# A nanobody interface on the antitoxin YdaS

The target was YdaS, the antitoxin of the YdaST toxin-antitoxin system of Gammaproteobacteria. The sequence used may represent only one domain of the protein.

Target sequence: MKNNQRETIKKAIDVVGTQNDLAKAIGVSQQMISKLLNNPEFPISSKTAVAIEQATNGKVTRKDLRPDERLKND

The site comprised two stretches of the target. One included the helical residues D14, V15, V16, N20, D21, K24 and A25, with G17 and T18 in a loop. The other included the helical Q54, A55 and T56, with N57 and K59 in a loop. The binder was a nanobody of 113 residues, numbered here sequentially along the chain rather than by an antibody scheme.

Starting nanobody sequence: QVQLQESGGGLVQPGGSLRLSCAASGTTFRLPLVGWYRQAPGKERELVASINSNGFLVYAESVEGRFTISRDNVKNTLYLQMNSLKPEDTAMYYCRDMDSGSWGQGTQVTVSS

Folding the sequences together gives this model.
């Protein structure tokens, strides 16, 4: 399976506005957004994934961001 | 297509208040994800506040505690109450249907003594 993290994060950015806008909306630094875009192997925390899901009104979901189904009952 | 029209901008002194309105029209009565953005001259447009279909609120740190987003589903209108205004808040303010990506035309807010 291809890792879609870069495309998934780009979609979240497009919904919210800019990289900086997404960072502010989910409570992380812009540097963290850039890291997620450029390092598809870097894991996205459950907290960050939920925040992105809420900020995009579900256009980008936790499952889209954490496709490894090792996600526990959060 | 959703059509959006902002109003309520103007000239105000520092510490003052304004209430922006955004009237939504078209085939959609209720917008699931909506927000206010602003753009100062020479700067990028930035998210100011948003509200999702469940009432989840986002605010830019620079406006948190001073601005309040709300909506009235009966009037099909999005609001931004802006209190304790600062010169740094001077910008063109836009409402946006974030689900479709549609933008309003904008309303100017100028905070100057």

All structures and binding outcomes came from a structure prediction model, and none was measured in the laboratory. A script chose the mutations, and each variant was compared with its parent, the best design up to that point.

In the starting complex, the nanobody's framework residues Y37, E46 and L47 met the target's V16, K24 and D21, respectively. CDR1 and CDR2 gathered around the target's Q54 to N57, with CDR2 also reaching A25, while CDR3 engaged D14, V15 and K59.

## CDR2 against the target's A25 and Q54

The first variant carried V58W in CDR2, where the valine had packed against the target's A25. It scored far below the parent and was discarded. The model could no longer place the nanobody with confidence. Tryptophan is much larger than valine and may have been hard to accommodate with the rest of the interface as it then stood.

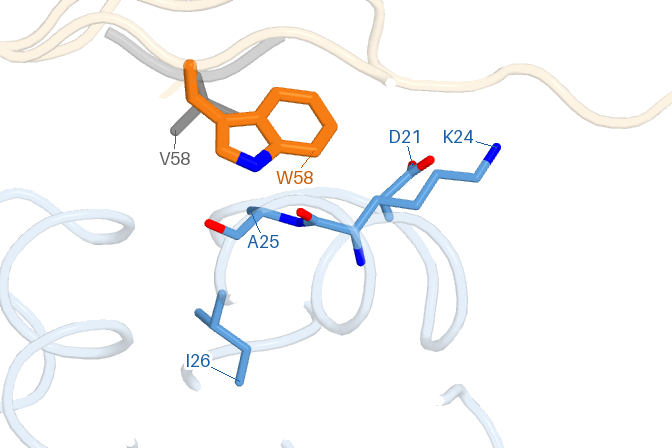
V58W laid onto the parent's pose near the target's D21, K24, A25 and I26, with the old side chain in gray, the new one in orange and target residues in blue. Throughout, dashed lines are the polar contacts of just the one model drawn; the text follows the consensus of the predictions, so the two can differ.

F56L replaced a CDR2 phenylalanine that rested on the target's Q54. By the model, this variant was much less likely to bind, and no reliable complex emerged. Leucine remains hydrophobic but lacks a flat ring, which may have mattered for lying against the glutamine or for shaping the loop.

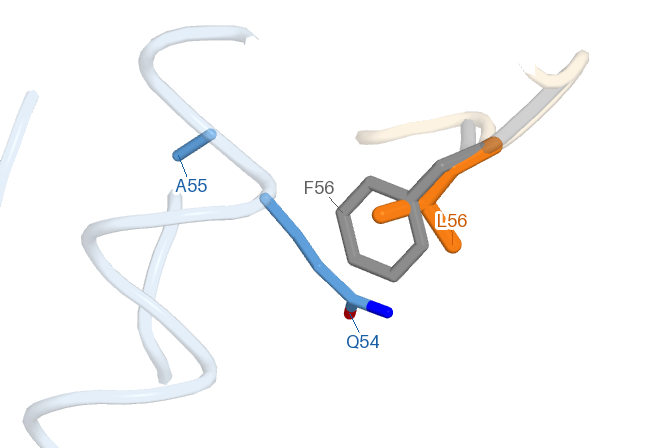
F56L laid onto the parent's pose, beside the target's Q54 and A55.

The next variant combined F56S, at the same contact with Q54, and P32G in CDR1, where the proline only grazed the target's N57. It was a far poorer predicted binder, with an uncertain placement. Serine removed the ring, and glycine probably loosened CDR1, but their effects could not be separated. The starting design remained the parent.

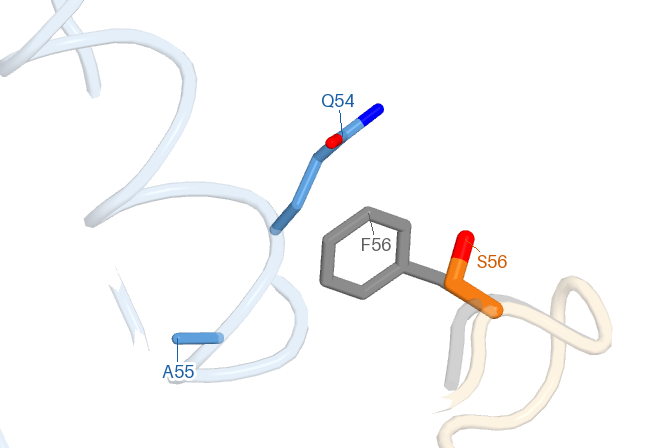
F56S laid onto the parent's pose, with the target's Q54 and A55.

## CDR3 and the loops beside it

In CDR3, D99 packed against the target's K59 and formed a salt bridge with it. The mutation D99E left the predicted binding essentially unchanged and was not adopted. Glutamate kept the salt bridge, though not the packing, suggesting that the negative charge mattered more here than the exact length of the side chain.

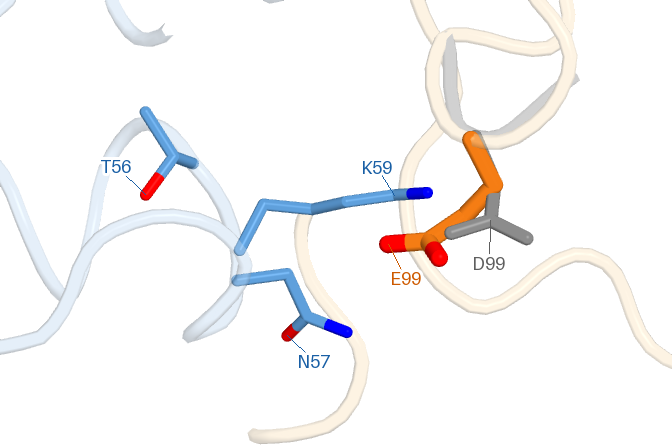
D99E with the target's T56, N57 and K59.

N52D and R96F were introduced together. In CDR2, N52 had hydrogen-bonded to the backbone of the target's Q54 and packed on N57, while R96 in CDR3 had hydrogen-bonded to the backbone of D14 and V15. The variant fell far below the parent, and the model settled on no dependable pose. Both mutations removed side-chain hydrogen-bond donors, which suit the exposed carbonyl groups near the end of a helix. Either loss could have been responsible.

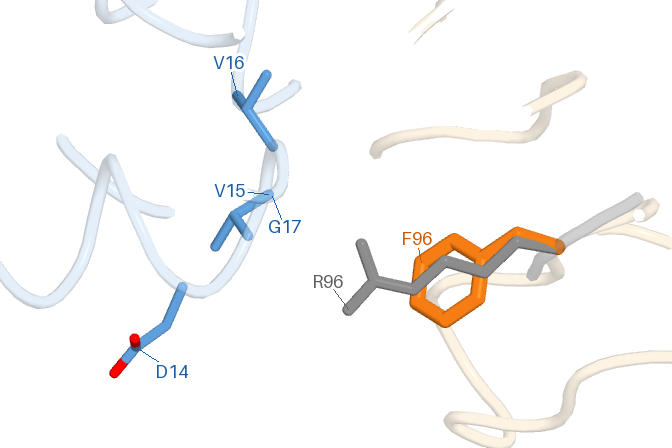
R96F laid onto the parent's pose, facing the target's D14, V15, V16 and G17.

Another pair was F29I in CDR1 and M98L in CDR3. F29 had no stable contact with the target, and M98 lightly touched the target's V15 and V16. This variant was a poorer predicted binder and was set aside. I29 still made no stable contact, and L98 brushed the same valines along with K59, so the contacts did not explain the decline.

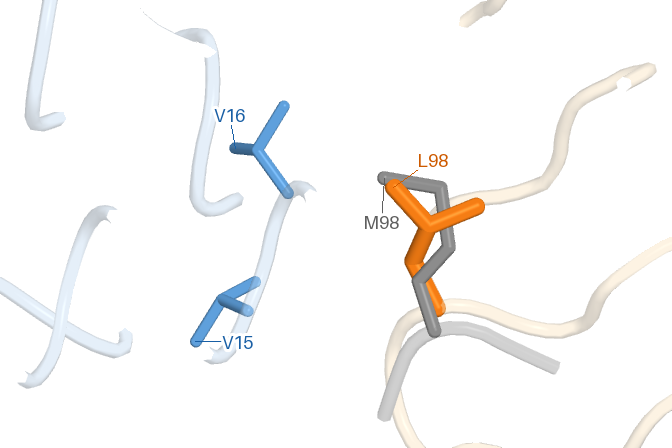
M98L next to the target's V15 and V16.

## CDR1 and the surface around the target's N57

L33F in CDR1 was combined with V58W in CDR2. The leucine had packed on the target's T56 and N57, and the valine on A25. The variant scored above the starting design and became the parent. F33 retained the leucine's contacts and reached V15, bridging the two stretches of the site, while W58 covered K24 as well as A25. The framework residue E44 also came to rest on the target's T18, although N52 lost its hydrogen bond to the Q54 backbone.

Because V58W alone had scored so poorly, its effect evidently depended on position 33. The phenylalanine may have seated the nanobody in a way that made room for the tryptophan. L33F was never tested alone, so its separate contribution remained unknown.

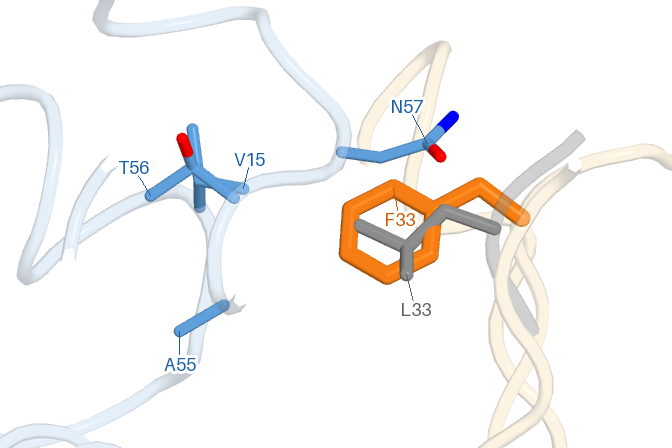
L33F among the target's V15, A55, T56 and N57.

P32T changed the adjacent CDR1 proline, which in this parent had no lasting contact with the target. By the model, the variant was more likely to bind, and it was carried forward. The threonine made no lasting contact either. The benefit was presumably indirect, perhaps because releasing the proline's backbone constraint let the loop present F33 more comfortably.

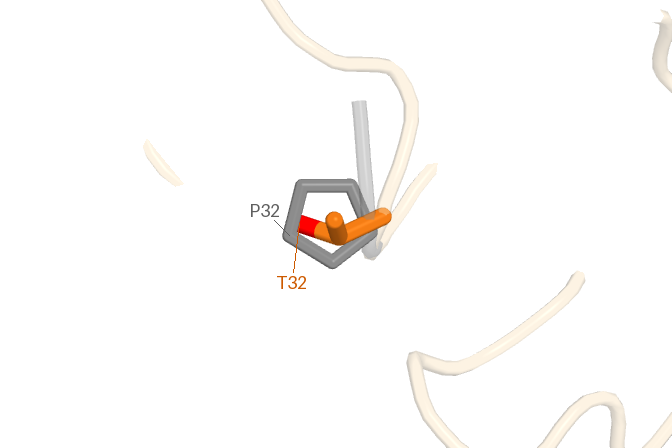
P32T, with no target residue close enough to be drawn.

## CDR3 between the target's V15 and K59

The parent now carried T32, F33 and W58. D99Y replaced the aspartate that packed on the target's K59 and paired with its charge. The result was a much poorer predicted binder that could not be positioned with confidence. Given that glutamate had been tolerated earlier, the likely cause was loss of the negative charge, although the bulk of tyrosine may have contributed.

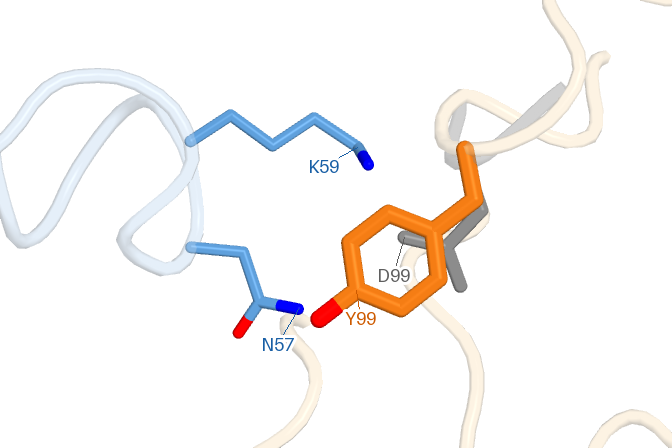
D99Y laid onto the parent's pose, near the target's N57 and K59.

R96G and M98G removed two CDR3 side chains. The arginine had bonded to the backbone of the target's D14 and V15, and the methionine had made glancing contact with V15, V16 and K59. This variant scored far below the parent and yielded no trustworthy complex. Loss of the arginine's hydrogen bonds, loss of the methionine's bulk and a more flexible loop were all plausible causes.

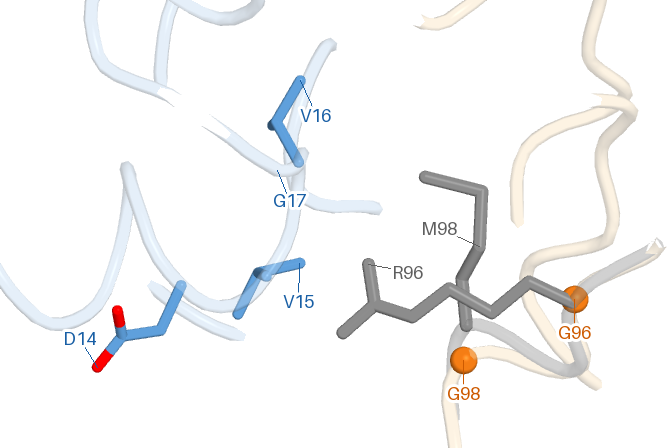
R96G and M98G laid onto the parent's pose, opposite the target's D14, V15, V16 and G17.

D99S was paired with S53D in CDR2. D99 had held the salt bridge to the target's K59, and S53 had hydrogen-bonded to N57 through both its backbone and its side chain. The model judged the variant far less likely to bind and left its pose unresolved. The salt bridge was no longer possible, and a charge now replaced a small hydroxyl group in a closely fitted position. Neither effect was isolated, and the parent was retained.

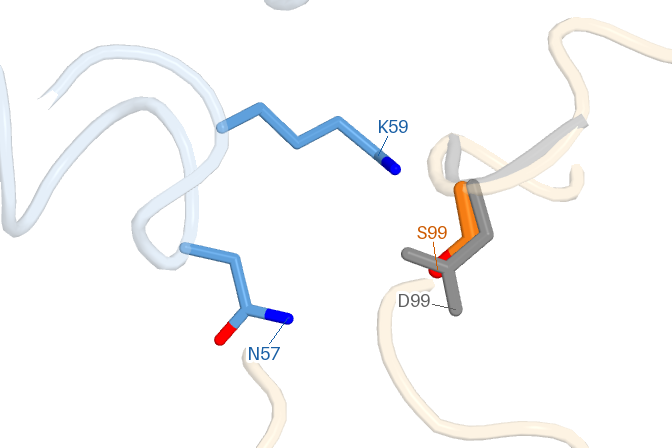
D99S laid onto the parent's pose, with the target's N57 and K59.

## The nonpolar contacts at the target's V15 and A25

F33Y and W58Q altered two aromatic residues of the nanobody. F33 had packed on the target's V15, T56 and N57, and W58 on K24 and A25. The variant scored far below the parent. Y33 kept the earlier contacts, reached K59 and hydrogen-bonded to the A55 backbone, and N52 regained its bond to Q54. However, Q58 touched only A25, and the framework's Y37 no longer packed on V16. The added hydrogen bonds apparently did not compensate for the lost packing or for the cost of burying polar groups.

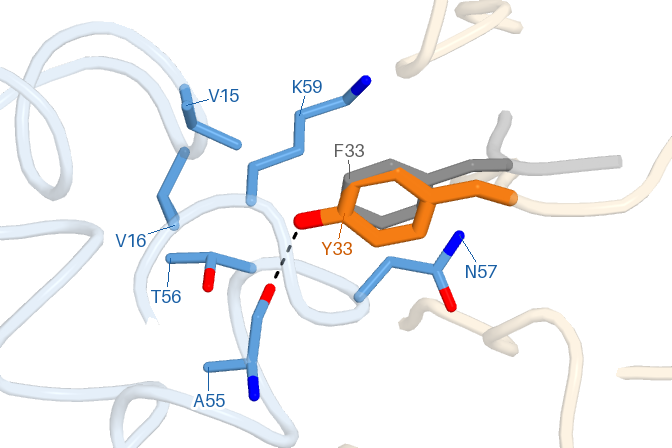
F33Y surrounded by the target's V15, V16, A55, T56, N57 and K59.

F33L and W58V restored the starting residues at these same positions, where the rings had covered the target's V15, T56, N57, K24 and A25, while leaving T32 in place. This was a poorer predicted binder than the parent. L33 lost V15 and V58 lost K24, although the bond from N52 to the Q54 backbone returned. The comparison supported the value of the aromatic pair even with T32 present.

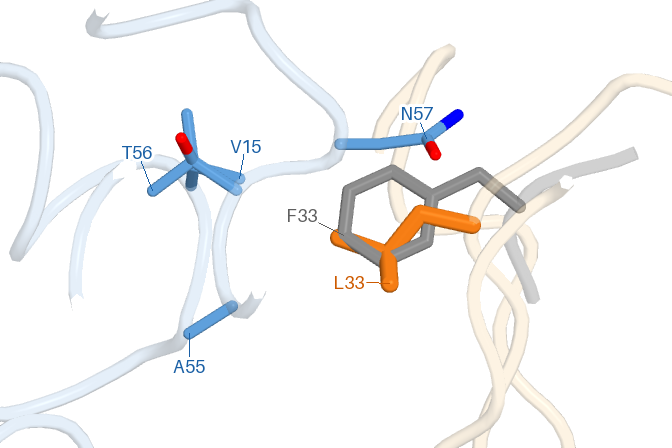
F33L beside the target's V15, A55, T56 and N57.

M98L was then made on its own, at the methionine that skimmed the target's V15, V16 and K59. By the model, binding became far less likely, and no convincing pose was found. Such light contacts hardly accounted for so large an effect. Together with the earlier decline of the F29I and M98L pair, it suggested that a branched leucine fitted CDR3 less well than a flexible methionine.

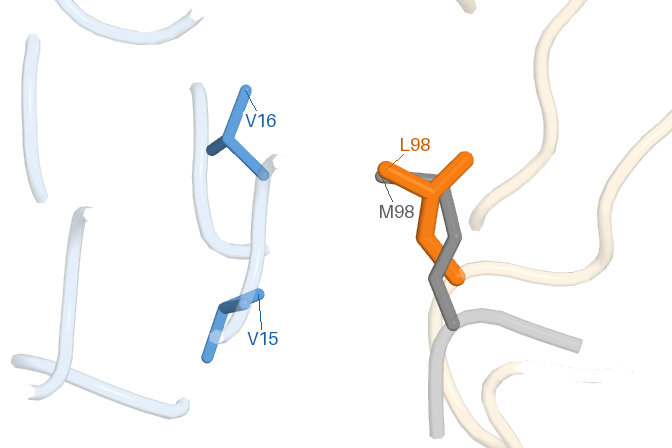
M98L alongside the target's V15 and V16.

## CDR1 and CDR2 around the target's Q54 to K59

F29V in CDR1 was combined with F56H in CDR2. Neither phenylalanine made a persistent contact with the target in this parent, F56 having lost its original packing on Q54. The variant was a better predicted binder and became the new parent. V29 and H56 made no persistent contacts either, but F33 now also packed on the target's K59, and N52 recovered its hydrogen bond to the Q54 backbone. A small adjustment of the loops seemed likely, though it could not be assigned to either mutation. Unlike the leucine and serine tried earlier, histidine preserved a flat ring at position 56.

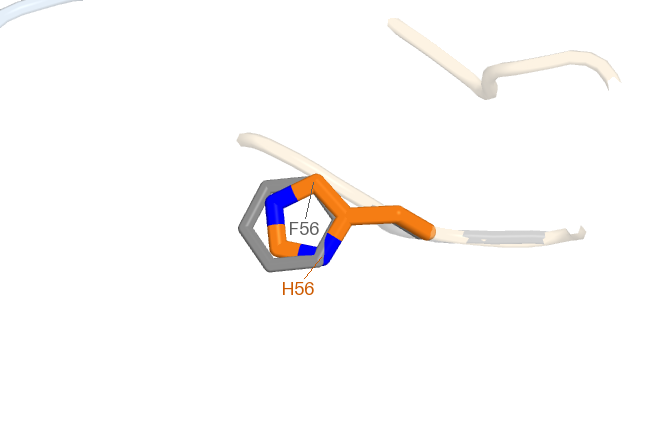
F56H, with no target residue near enough to be shown.

F33H and D99E came next. F33 had lain against the target's V15, T56, N57 and K59, and D99 had formed the salt bridge to K59. The variant scored below the parent and was not kept. H33 hydrogen-bonded to the A55 backbone and still packed on T56 and N57, but it lost V15 and K59. E99 bonded to N57 instead of pairing with K59. Since D99E had been neutral in the starting design, the smaller, more polar ring was a reasonable suspect, but the lost salt bridge could also have counted.

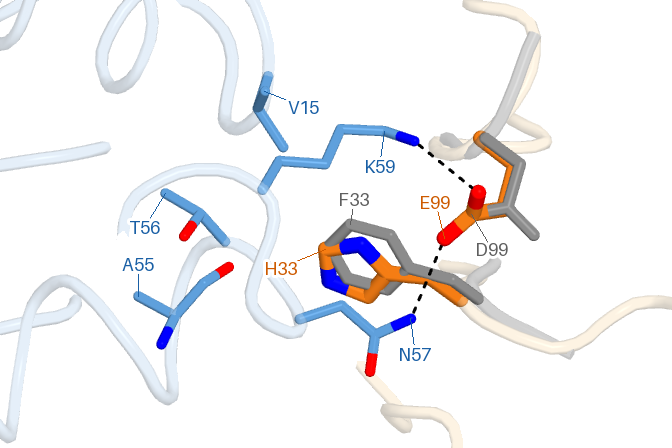
F33H and D99E with the target's V15, A55, T56, N57 and K59.

F33Y was combined with S53L, changing both the ring that spanned the target's V15 to K59 and the serine that hydrogen-bonded to N57. The variant was a far poorer predicted binder, and its placement was uncertain. Leucine could not replace the serine's side-chain hydrogen bond, and tyrosine again brought a hydroxyl group into a packed region. Either or both may have been at fault.

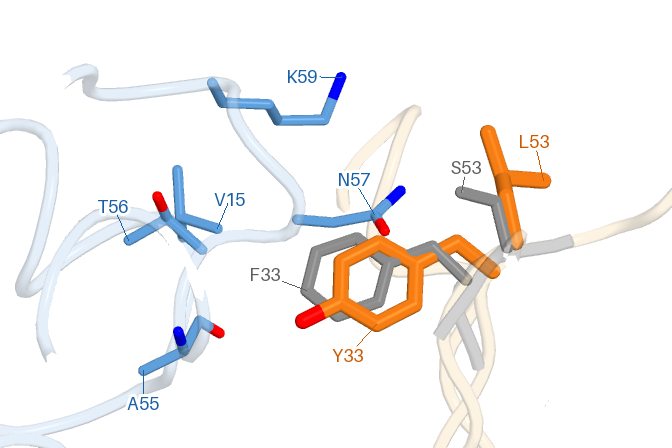
F33Y and S53L laid onto the parent's pose, near the target's V15, A55, T56, N57 and K59.

N52H replaced the CDR2 asparagine that bonded to the backbone of the target's Q54 and packed on N57. It scored far below the parent, with no credible pose. Histidine can donate a hydrogen bond, but its ring probably could not fit where the compact amide had. Some well-scoring designs had lacked the Q54 bond, so fit may have mattered more than that bond alone.

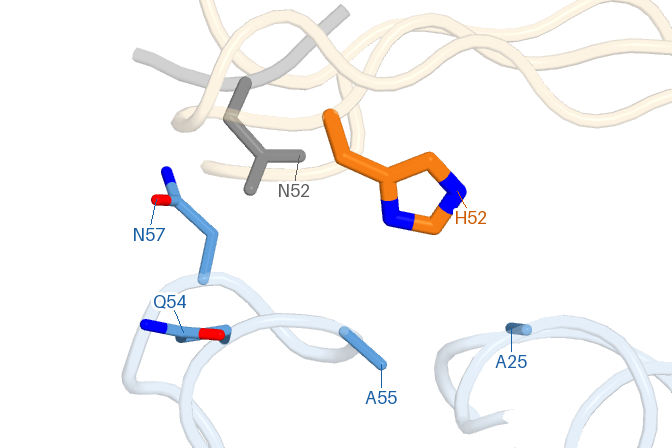
N52H with the target's A25, Q54, A55 and N57.

## The interface as a whole

The best design overall carried F29V, P32T, L33F, F56H and V58W. It was a far better predicted binder than the starting nanobody, and its interface was modelled with confidence.

Final nanobody sequence: QVQLQESGGGLVQPGGSLRLSCAASGTTVRLTFVGWYRQAPGKERELVASINSNGHLWYAESVEGRFTISRDNVKNTLYLQMNSLKPEDTAMYYCRDMDSGSWGQGTQVTVSS

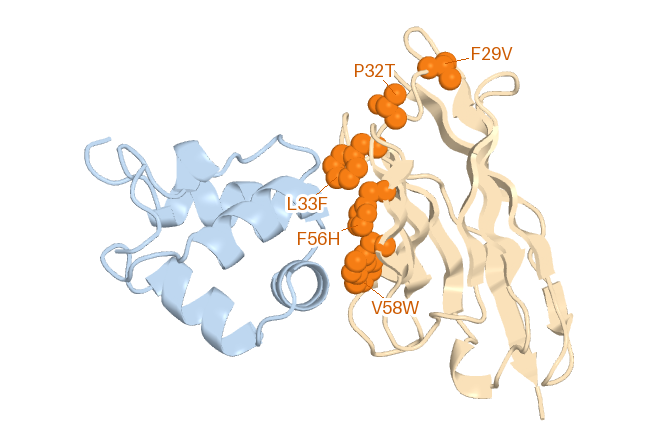
The whole final complex, with the target in pale blue, the nanobody in pale orange and the side chains that differ from the start as orange spheres.

The predictions favored a binder that joined both stretches of the YdaS site with aromatic packing. Phenylalanine at nanobody position 33 covered the target's V15, T56, N57 and K59, while tryptophan at 58 covered K24 and A25. They were favored as a pair, since the tryptophan scored poorly beside L33. Variants with tyrosine or histidine at 33 fared worse even when they added a hydrogen bond, although each carried a second mutation.

Around this packing, the model preferred an acidic residue at 99 facing the target's K59, arginine at 96 donating to the D14 and V15 backbone, and the compact polar residues N52 and S53 beside Q54 and N57. The evidence for R96 and S53 came only from paired mutations. The framework's Y37, E44, E46 and L47 met the target's V16, T18, K24 and D21, respectively, but were never varied.

Residues with little direct contact also mattered, and the predictions favored methionine at 98, threonine at 32, and V29 together with H56. They argued against removing the charge at 99, adding bulk at 52, placing leucine at 98 or, at least in the starting design, giving up the ring at 56.